The target is a lectin from Cyanophyceae.

Target sequence: MRDIITGLDGEHYLRSDLDNQWDKTINVGTANRGENFVINGYLGGTNRRGAWDSADRLQFSTEGNIHLELNTDAQVITELVRFDQGIATVVASVEYGDRLSLDLTAGNYGLSFFVEDDLIDYHVRANFL

Starting binder sequence: MPKLEMIKNLAQIVVNYVKALKKAIAEYKDGDGEKKSEIVKLLRRIKLNSREIINLADEVEEQ

Predicted complex (target, then binder):
Amino acid sequence: MRDIITGLDGEHYLRSDLDNQWDKTINVGTANRGENFVINGYLGGTNRRGAWDSADRLQFSTEGNIHLELNTDAQVITELVRFDQGIATVVASVEYGDRLSLDLTAGNYGLSFFVEDDLIDYHVRANFL
Amino acid sequence: MPKLEMIKNLAQIVVNYVKALKKAIAEYKDGDGEKKSEIVKLLRRIKLNSREIINLADEVEEQ
């Protein structure tokens, strides 16, 4: 099991949410069969000098075919993207709180969590089978 | 620049959604009224990714 904090590392929540969220993509490395990511994040804030903290991102890779079961938070929209040789392709996008279940081929992926204009904390669980 | 690469990736994601939106609008105009909800969802995705592009562009301009 891997605990992942998005939006900022754990000690920087309040300070970094409003400063420079856009270059904080968390790289969690390779997702292995049998692993779980427990994702706890903070999003929102529409205001410190026009800064919009509307999205958190993490990246992971798979070395082989793997099944992803993602339990999303009712407060966020979730998006899964594959990166292949400089090309980003949307693999899936789910509404607030929906589950995502799909097979992934080996490669590089990104998860994004969006909020529109709310200040929230959210929880997502990714199980790799 | 990492921000410029991220802007490029976001633009590609928006293009993915625009392609789906064009198809959904055409089907809606052809009488498939159920496509209205799909159109709304796609517009929301475009809006959210575009907001991220705007924020990153502002950071590039400020830095």
């Amino acid at each position: 099991m891997r605990d992942i904090i998005t939006g900022l590392d754990g000690e920087h929540y309040l300070r970094s949410d409003l400063d420079n969220q856009w270059d904080k993509t968390i790289n969690v490395g390779t997702a292995n069969r049998g692993e779980n990511f427990v994702i706890n994040g903070y999003l929102g804030g529409t205001n410190r000098r026009g800064a919009w903290d509307s999205a958190d991102r993490l990246q992971f890779s798979t070395e082989g075919n793997i099944h992803l079961e993602l339990n999303t938070d009712a407060q966020v929209i979730t998006e899964l993207v594959r990166f292949d040789q400089g090309i980003a392709t949307v693999v899936a996008s789910v509404e607030y709180g929906d589950r995502l279940s799909l097979d992934l081929t080996a490669g590089n992926y990104g998860l994004s969590f969006f909020v529109e204009d709310d200040l929230i904390d959210y929880h997502v669980r990714a199980n790799f089978l | 620049m990492p921000k410029l690469e991220m802007i490029k990736n976001l633009a590609q994601i928006v293009v993915n959604y625009v392609k789906a939106l064009k198809k959904a609008i055409a089907e809606y105009k052809d009488g498939d009224g159920e496509k209205k909800s799909e159109i709304v969802k796609l517009l929301r995705r475009i809006k959210l990714n575009s907001r991220e592009i705007i924020n990153l562009a502002d950071e590039v301009e400020e830095q």

Every structure and outcome here reflects how a prediction model sees the interface, and none comes from a lab measurement.

## N9Y, K41L, R45N and E52D

Q: I need a binder at least as good as the starting design, our template. Does the N9Y, K41L, R45N, E52D variant clear that bar?

A: No, it is predicted to fall far short, with no reliable placement on the target. In the template, Asn9 touches the target's Phe83 and Ala88, Lys41 and Arg45 meet its Glu95, and Glu52 pairs with its Arg57. With all four changed, no single mutation can be blamed.

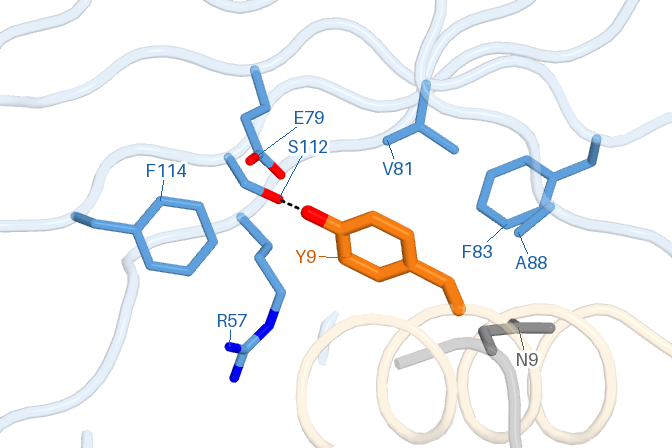
N9Y near target Phe83 and Ala88, with the old side chain gray, the new one orange and target residues blue. Dashes in these pictures mark polar contacts in a single prediction; only those that persist from model to model count as bonds in the text.

## R44L

Q: Does binding get worse or better with R44L?

A: Most likely neither, so the template stays. On helix 2, leucine keeps Arg44's packing against target Ile77 and Glu116 but gives up salt bridges to Glu95 and Glu116. Those charge pairs appear dispensable here.

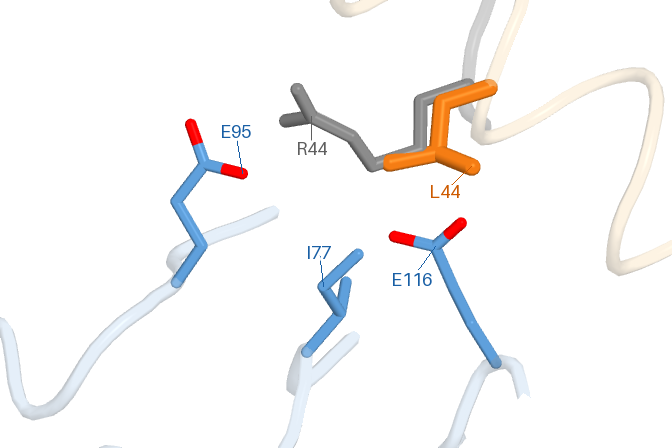
R44L with target Ile77, Glu95 and Glu116.

## L48F

Q: Would you expect L48F to destabilise the complex?

A: Yes, it is likely destabilised. Leu48, on helix 2, rests against target Phe114, while phenylalanine also reaches Ile77, Val115 and Glu116. The extra contact brings no benefit, perhaps because the ring crowds a space that suits leucine.

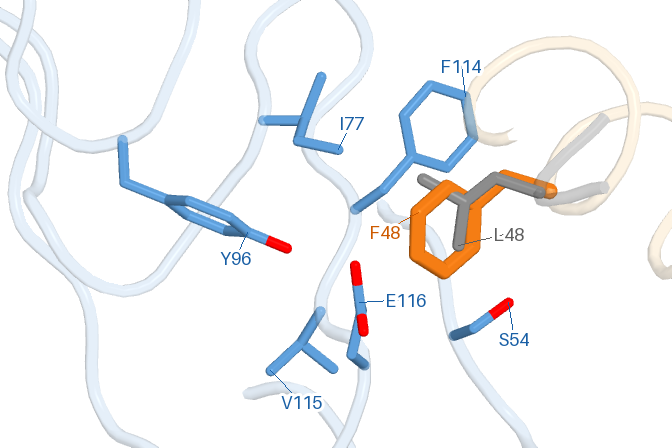
L48F among target Ile77, Phe114, Val115 and Glu116.

## R51Q

Q: Does R51Q weaken the interaction?

A: Yes, in the prediction it does. Arg51 lies against target Trp52 and hydrogen-bonds to the backbone of Glu116. The shorter glutamine only grazes the tryptophan and loses that bond, and binder Lys47's salt bridge to Glu116 goes too. Arginine's reach and flat, charged tip probably matter.

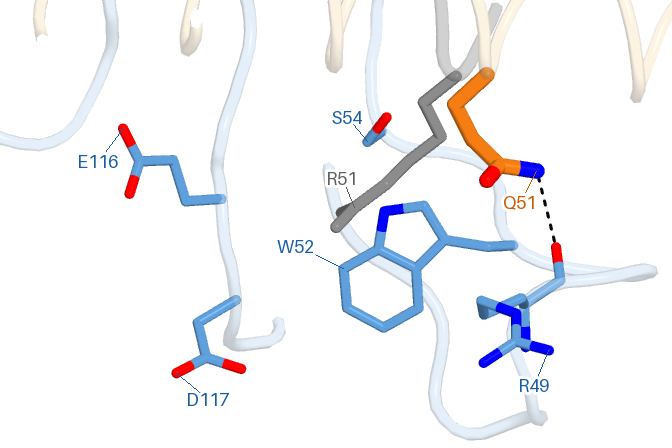
R51Q beside target Trp52 and Glu116.

## K41D

Q: Does the K41D variant at least match the template?

A: No, its predicted binding is much poorer, and its position on the target is uncertain. Lys41, on helix 2, sits against target Glu95. Aspartate would bring a negative charge close to that acid, so repulsion is a plausible cause.

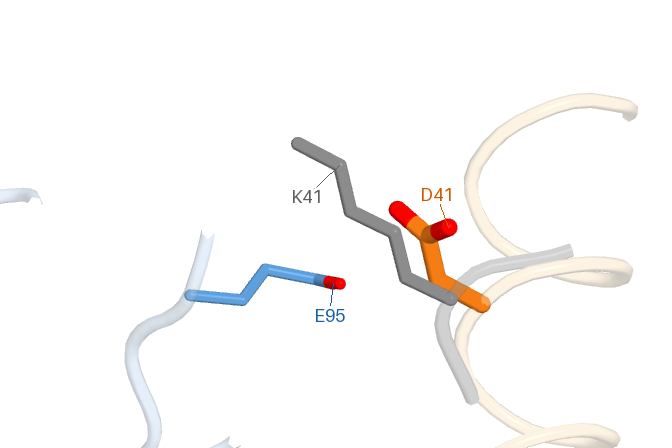
K41D next to target Glu95.

## Y17L

Q: Is binding worse or better with Y17L?

A: Much worse, most likely, and no dependable binding arrangement emerges. Tyr17, on helix 1, contacts target Val90 and Glu79 and hydrogen-bonds to the latter. Leucine has neither the ring nor the hydroxyl, and either loss could be responsible.

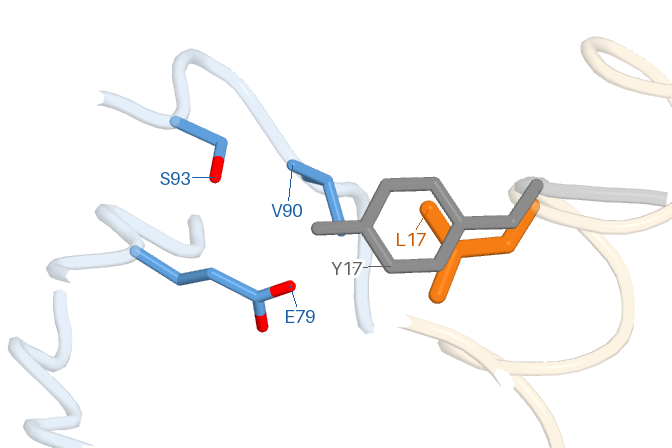
Y17L with target Glu79, Val90 and Ser93.

## K47R

Q: Should we expect K47R to destabilise the complex?

A: No, stability likely stays the same, and the template keeps Lys47. Both side chains form a salt bridge with target Glu116, so either positive residue seems to serve.

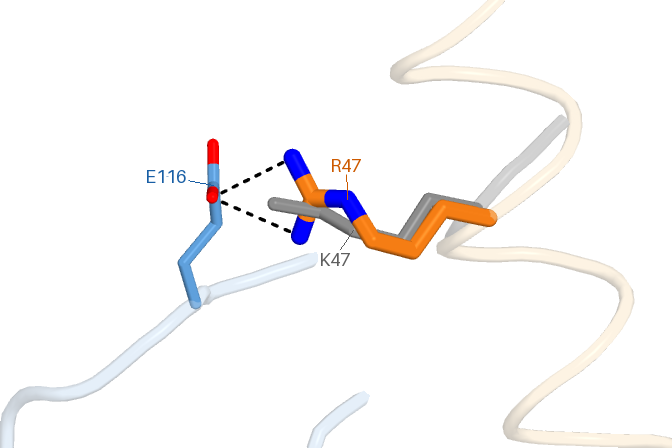
K47R facing target Glu116.

## K3Y

Q: Does K3Y loosen the binder's hold?

A: No, the modelled interaction is essentially unaffected. Lys3, near the start of helix 1, just brushes target Asp23, whereas tyrosine settles against Trp22. This aromatic contact apparently adds little, and it is not carried forward.

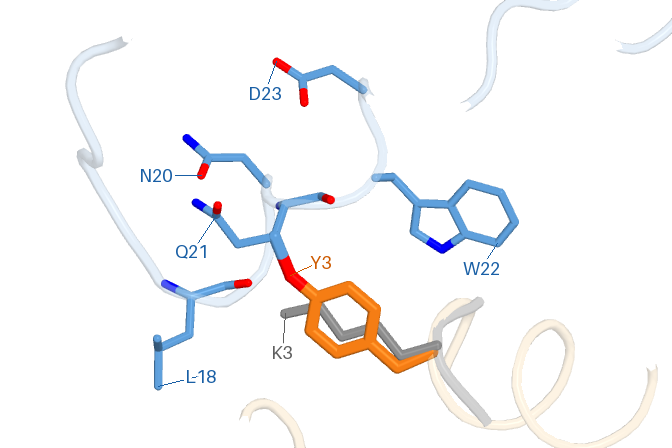
K3Y near target Trp22 and Asp23.

## R44P

Q: Is the R44P variant at least as good as the template?

A: No, it is predicted to fall short, and cannot be placed with confidence. Leucine managed without Arg44's salt bridges to target Glu95 and Glu116, so lost charge is an unlikely explanation. Proline lacks a backbone amide hydrogen and probably distorts helix 2.

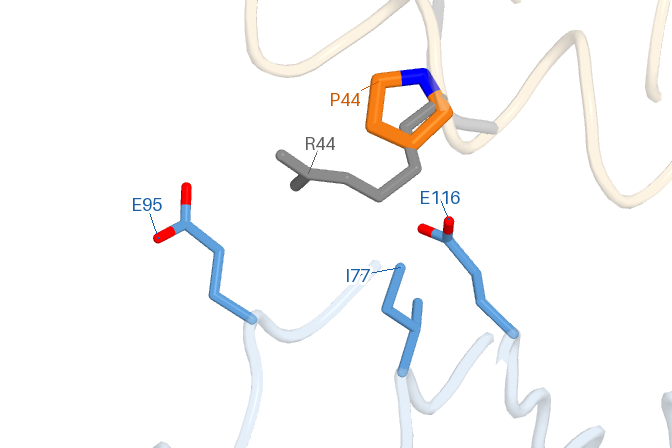
R44P with target Ile77, Glu95 and Glu116.

## I13M

Q: Which way does binding move with I13M?

A: Most likely it gets far worse, leaving no trustworthy model of the complex. Ile13, on helix 1, nestles against target Val81 and Val90. Methionine is also hydrophobic, but longer and more flexible, which suggests this patch needs a compact, branched shape.

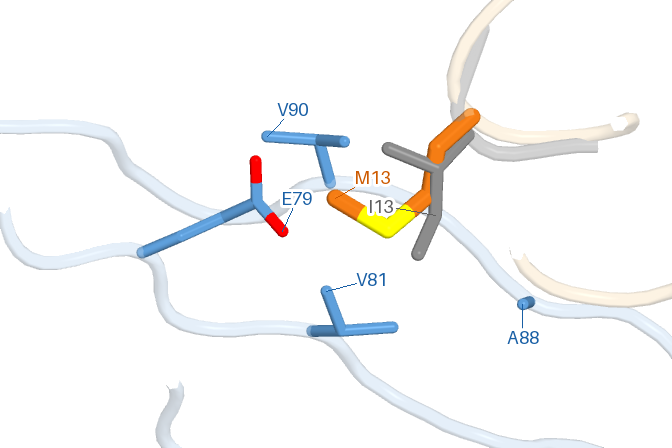
I13M laid onto the template's pose, with target Val81 and Val90.

## N16Q

Q: Would you expect N16Q to make the complex less stable?

A: No, it is likely stabilised, and this variant becomes the template. Asn16, on helix 1, hydrogen-bonds to the backbone of target Val90. Glutamine keeps that bond, adds one to the backbone of Ala88, and shifts its packing from Val90 to Thr89. Although binder Gln12 loses touch with target Ile87, the extra methylene seems to let the amide grip the strand better.

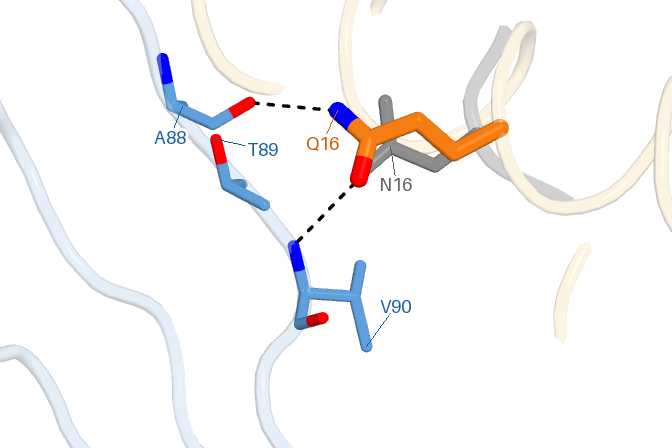
N16Q along target Ala88, Thr89 and Val90.

## L56N

Q: Does L56N weaken the interaction?

A: No, the predicted interaction tightens, so the template now carries N16Q and L56N. Leu56, on helix 2, leans on target Trp22, but asparagine makes no lasting contact, and binder Glu59 also leaves Trp22. The contacts do not explain this gain.

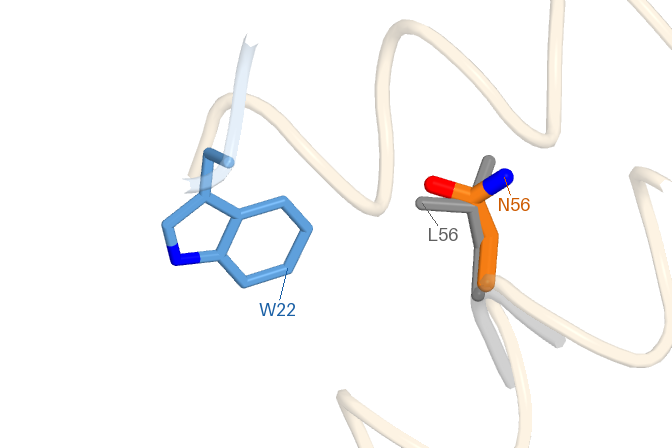
L56N near target Trp22.

## K3M, L4M, Y17L and E62F

Q: Does a variant with K3M, L4M, Y17L and E62F measure up to the template?

A: No, it is predicted to be far weaker, with no convincing placement. In the template, Lys3 touches target Trp22, Leu4 has no regular partner, and Glu62 pairs with target Arg49. Y17L again removes the hydrogen bond to target Glu79. It was very damaging alone and could suffice here, though the others may contribute.

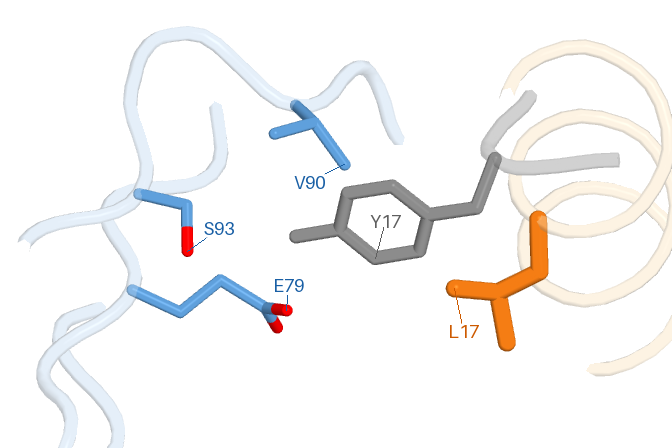
Y17L laid onto the template's pose, with target Glu79, Val90 and Ser93.

## E59L

Q: Does binding get worse or better with E59L?

A: Most likely neither, and the template keeps Glu59, which makes no consistent contact. Leucine reaches target Trp22 and Trp52, while binder Glu62 stops packing against target Arg49. As with K3Y, added contact around Trp22 yields no clear benefit.

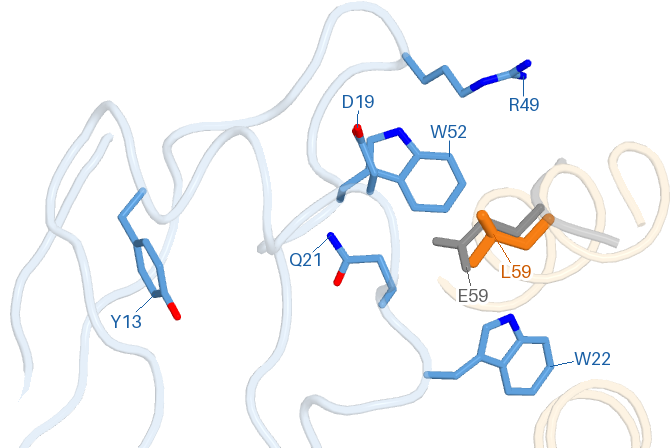
E59L near target Trp22, Arg49 and Trp52.

## R51K, E52Q, E59I and E62K

Q: Would R51K, E52Q, E59I and E62K together destabilise the complex?

A: Yes, they likely would. Lys51 loses arginine's contacts with target Trp52 and Glu116. Gln52 keeps a hydrogen bond to target Ser54 but cannot form the salt bridge with Arg57. Lys62 gives up the charge pair with target Arg49, and position 59 still has no steady partner. The result echoes R51Q, but these losses cannot be separated.

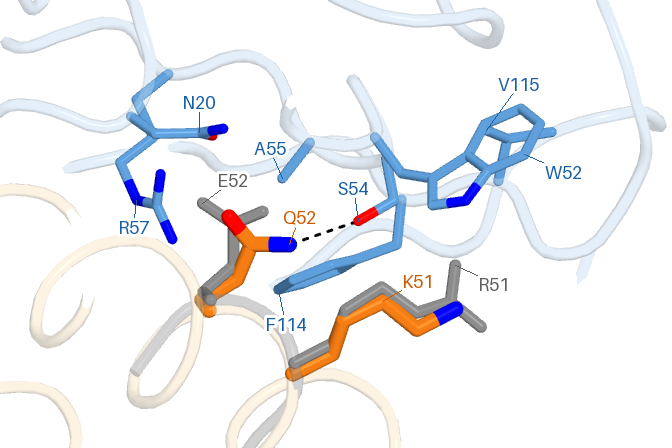
E52Q and R51K with target Trp52, Ser54, Ala55 and Arg57.

## L4K, K8H, R45I and E52P

Q: Do L4K, K8H, R45I and E52P weaken the interaction?

A: Yes, the prediction is much weaker and the binding geometry unclear. Leu4 has no stable contact to lose, but Lys8 hydrogen-bonds to the backbone of target Gly86, Arg45 pairs with target Glu95, and Glu52 with target Arg57. Proline within helix 2 is a natural suspect, though it is not tested alone.

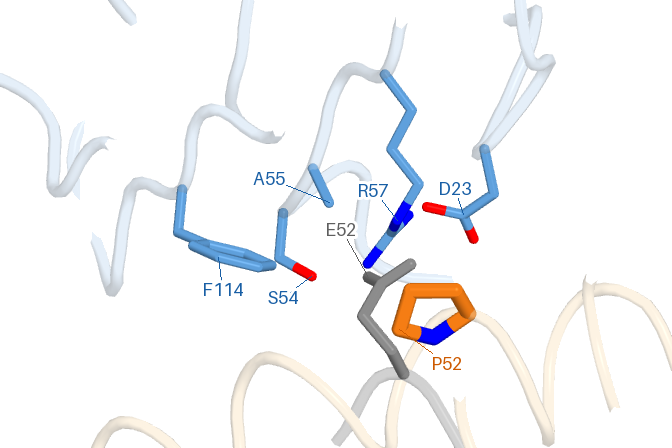
E52P near target Ser54, Ala55 and Arg57.

## M6F, K41L, R44K and R45L

Q: Does the M6F, K41L, R44K, R45L variant reach the template's level?

A: Yes, it is predicted to surpass it, and all four mutations join the template. Phe6 lies against target Arg57, as methionine did. Leu41 touches target Val94 as well as Glu95, and Lys44 preserves the salt bridges to Glu95 and Glu116. Leu45 gives up arginine's polar bonds to target Ser93 and Glu95, still contacts Ile77 and Ser93, and gains Phe114.

Better hydrophobic coverage with the charge pairs at 44 intact is a plausible explanation, but no mutation can take sole credit.

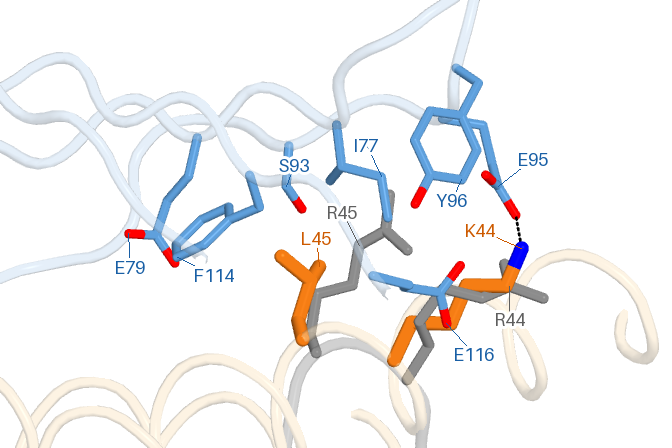
R44K and R45L with target Ile77, Ser93, Glu95, Phe114 and Glu116.

## N49S

Q: Is binding worse or better with N49S?

A: Worse, most likely. The binder's Asn49 hydrogen-bonds to both Arg57 and Glu79 of the target, while the shorter serine scarcely reaches Glu79. Helix 1 gains some contacts, but binder Leu41, Lys44 and Leu45 each lose some packing. In this setting, asparagine's bridging amide seems useful.

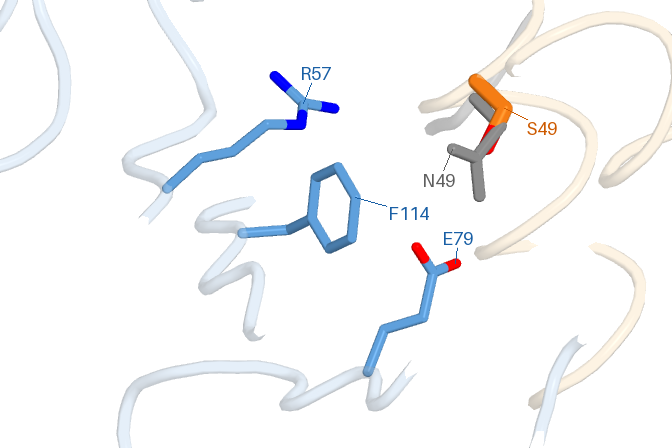
N49S with target Arg57, Glu79 and Phe114.

## N9Y, L45F, N49G and E62D

Q: Would you expect N9Y, L45F, N49G and E62D to destabilise the complex?

A: No, stability likely stays the same, and the template stands. Gly49 loses both of asparagine's hydrogen bonds. However, Tyr9 keeps target Phe83 and Ala88 and adds a hydrogen bond to Trp22, while Phe45 extends to target Thr78 and Glu79. Asp62 maintains the salt bridge with target Arg49. The aromatic residues may offset the loss at binder position 49.

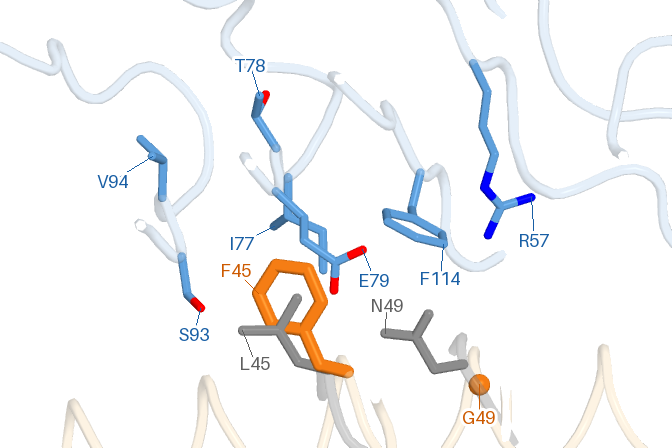
L45F and N49G with target Arg57, Ile77, Thr78, Glu79 and Phe114.

## What this target wants

The best design carries M6F, N16Q, K41L, R44K, R45L and L56N. Its interface is modelled with confidence, and it is predicted to bind far better than the starting design.

Final sequence: MPKLEFIKNLAQIVVQYVKALKKAIAEYKDGDGEKKSEIVLLLKLIKLNSREIINNADEVEEQ

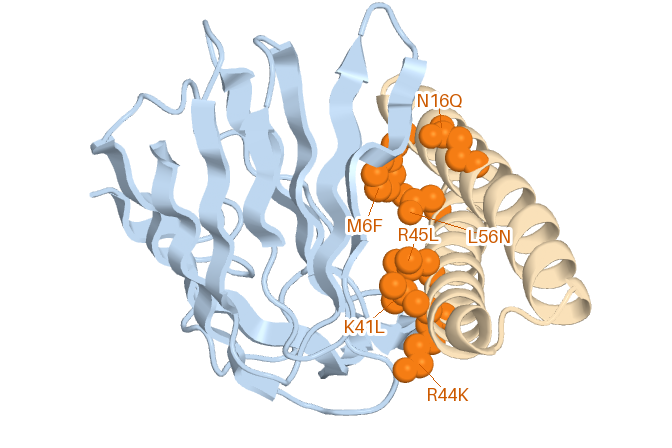
The final complex, with the target pale blue, the binder pale orange and side chains that differ from the start as orange spheres.

On helix 1, the predictions favor branched Ile13 against target Val81 and Val90, Tyr17 bonding to target Glu79, and Gln16 reaching the backbone of target Ala88 and Val90.

On helix 2, they favor Leu48 against target Phe114, Arg51 spanning target Trp52 and the Glu116 backbone, and Asn49 bridging target Arg57 and Glu79, although other changes may compensate for losing that bridge. Leu41 and Leu45 provide hydrophobic packing, but are supported only as part of a group that includes Phe6 and Lys44. Positive residues at 44 and 47 complement target Glu95 and Glu116, though leucine is tolerated at 44. Glu52, paired with target Arg57, looks worth keeping but is never changed alone. Asparagine is preferred to leucine at 56, for unclear reasons.

The predictions argue against aspartate at 41, proline within helix 2, methionine at 13, leucine at 17, phenylalanine at 48 and a shorter, neutral side chain at 51. Extra contact around target Trp22 brings no clear predicted gain.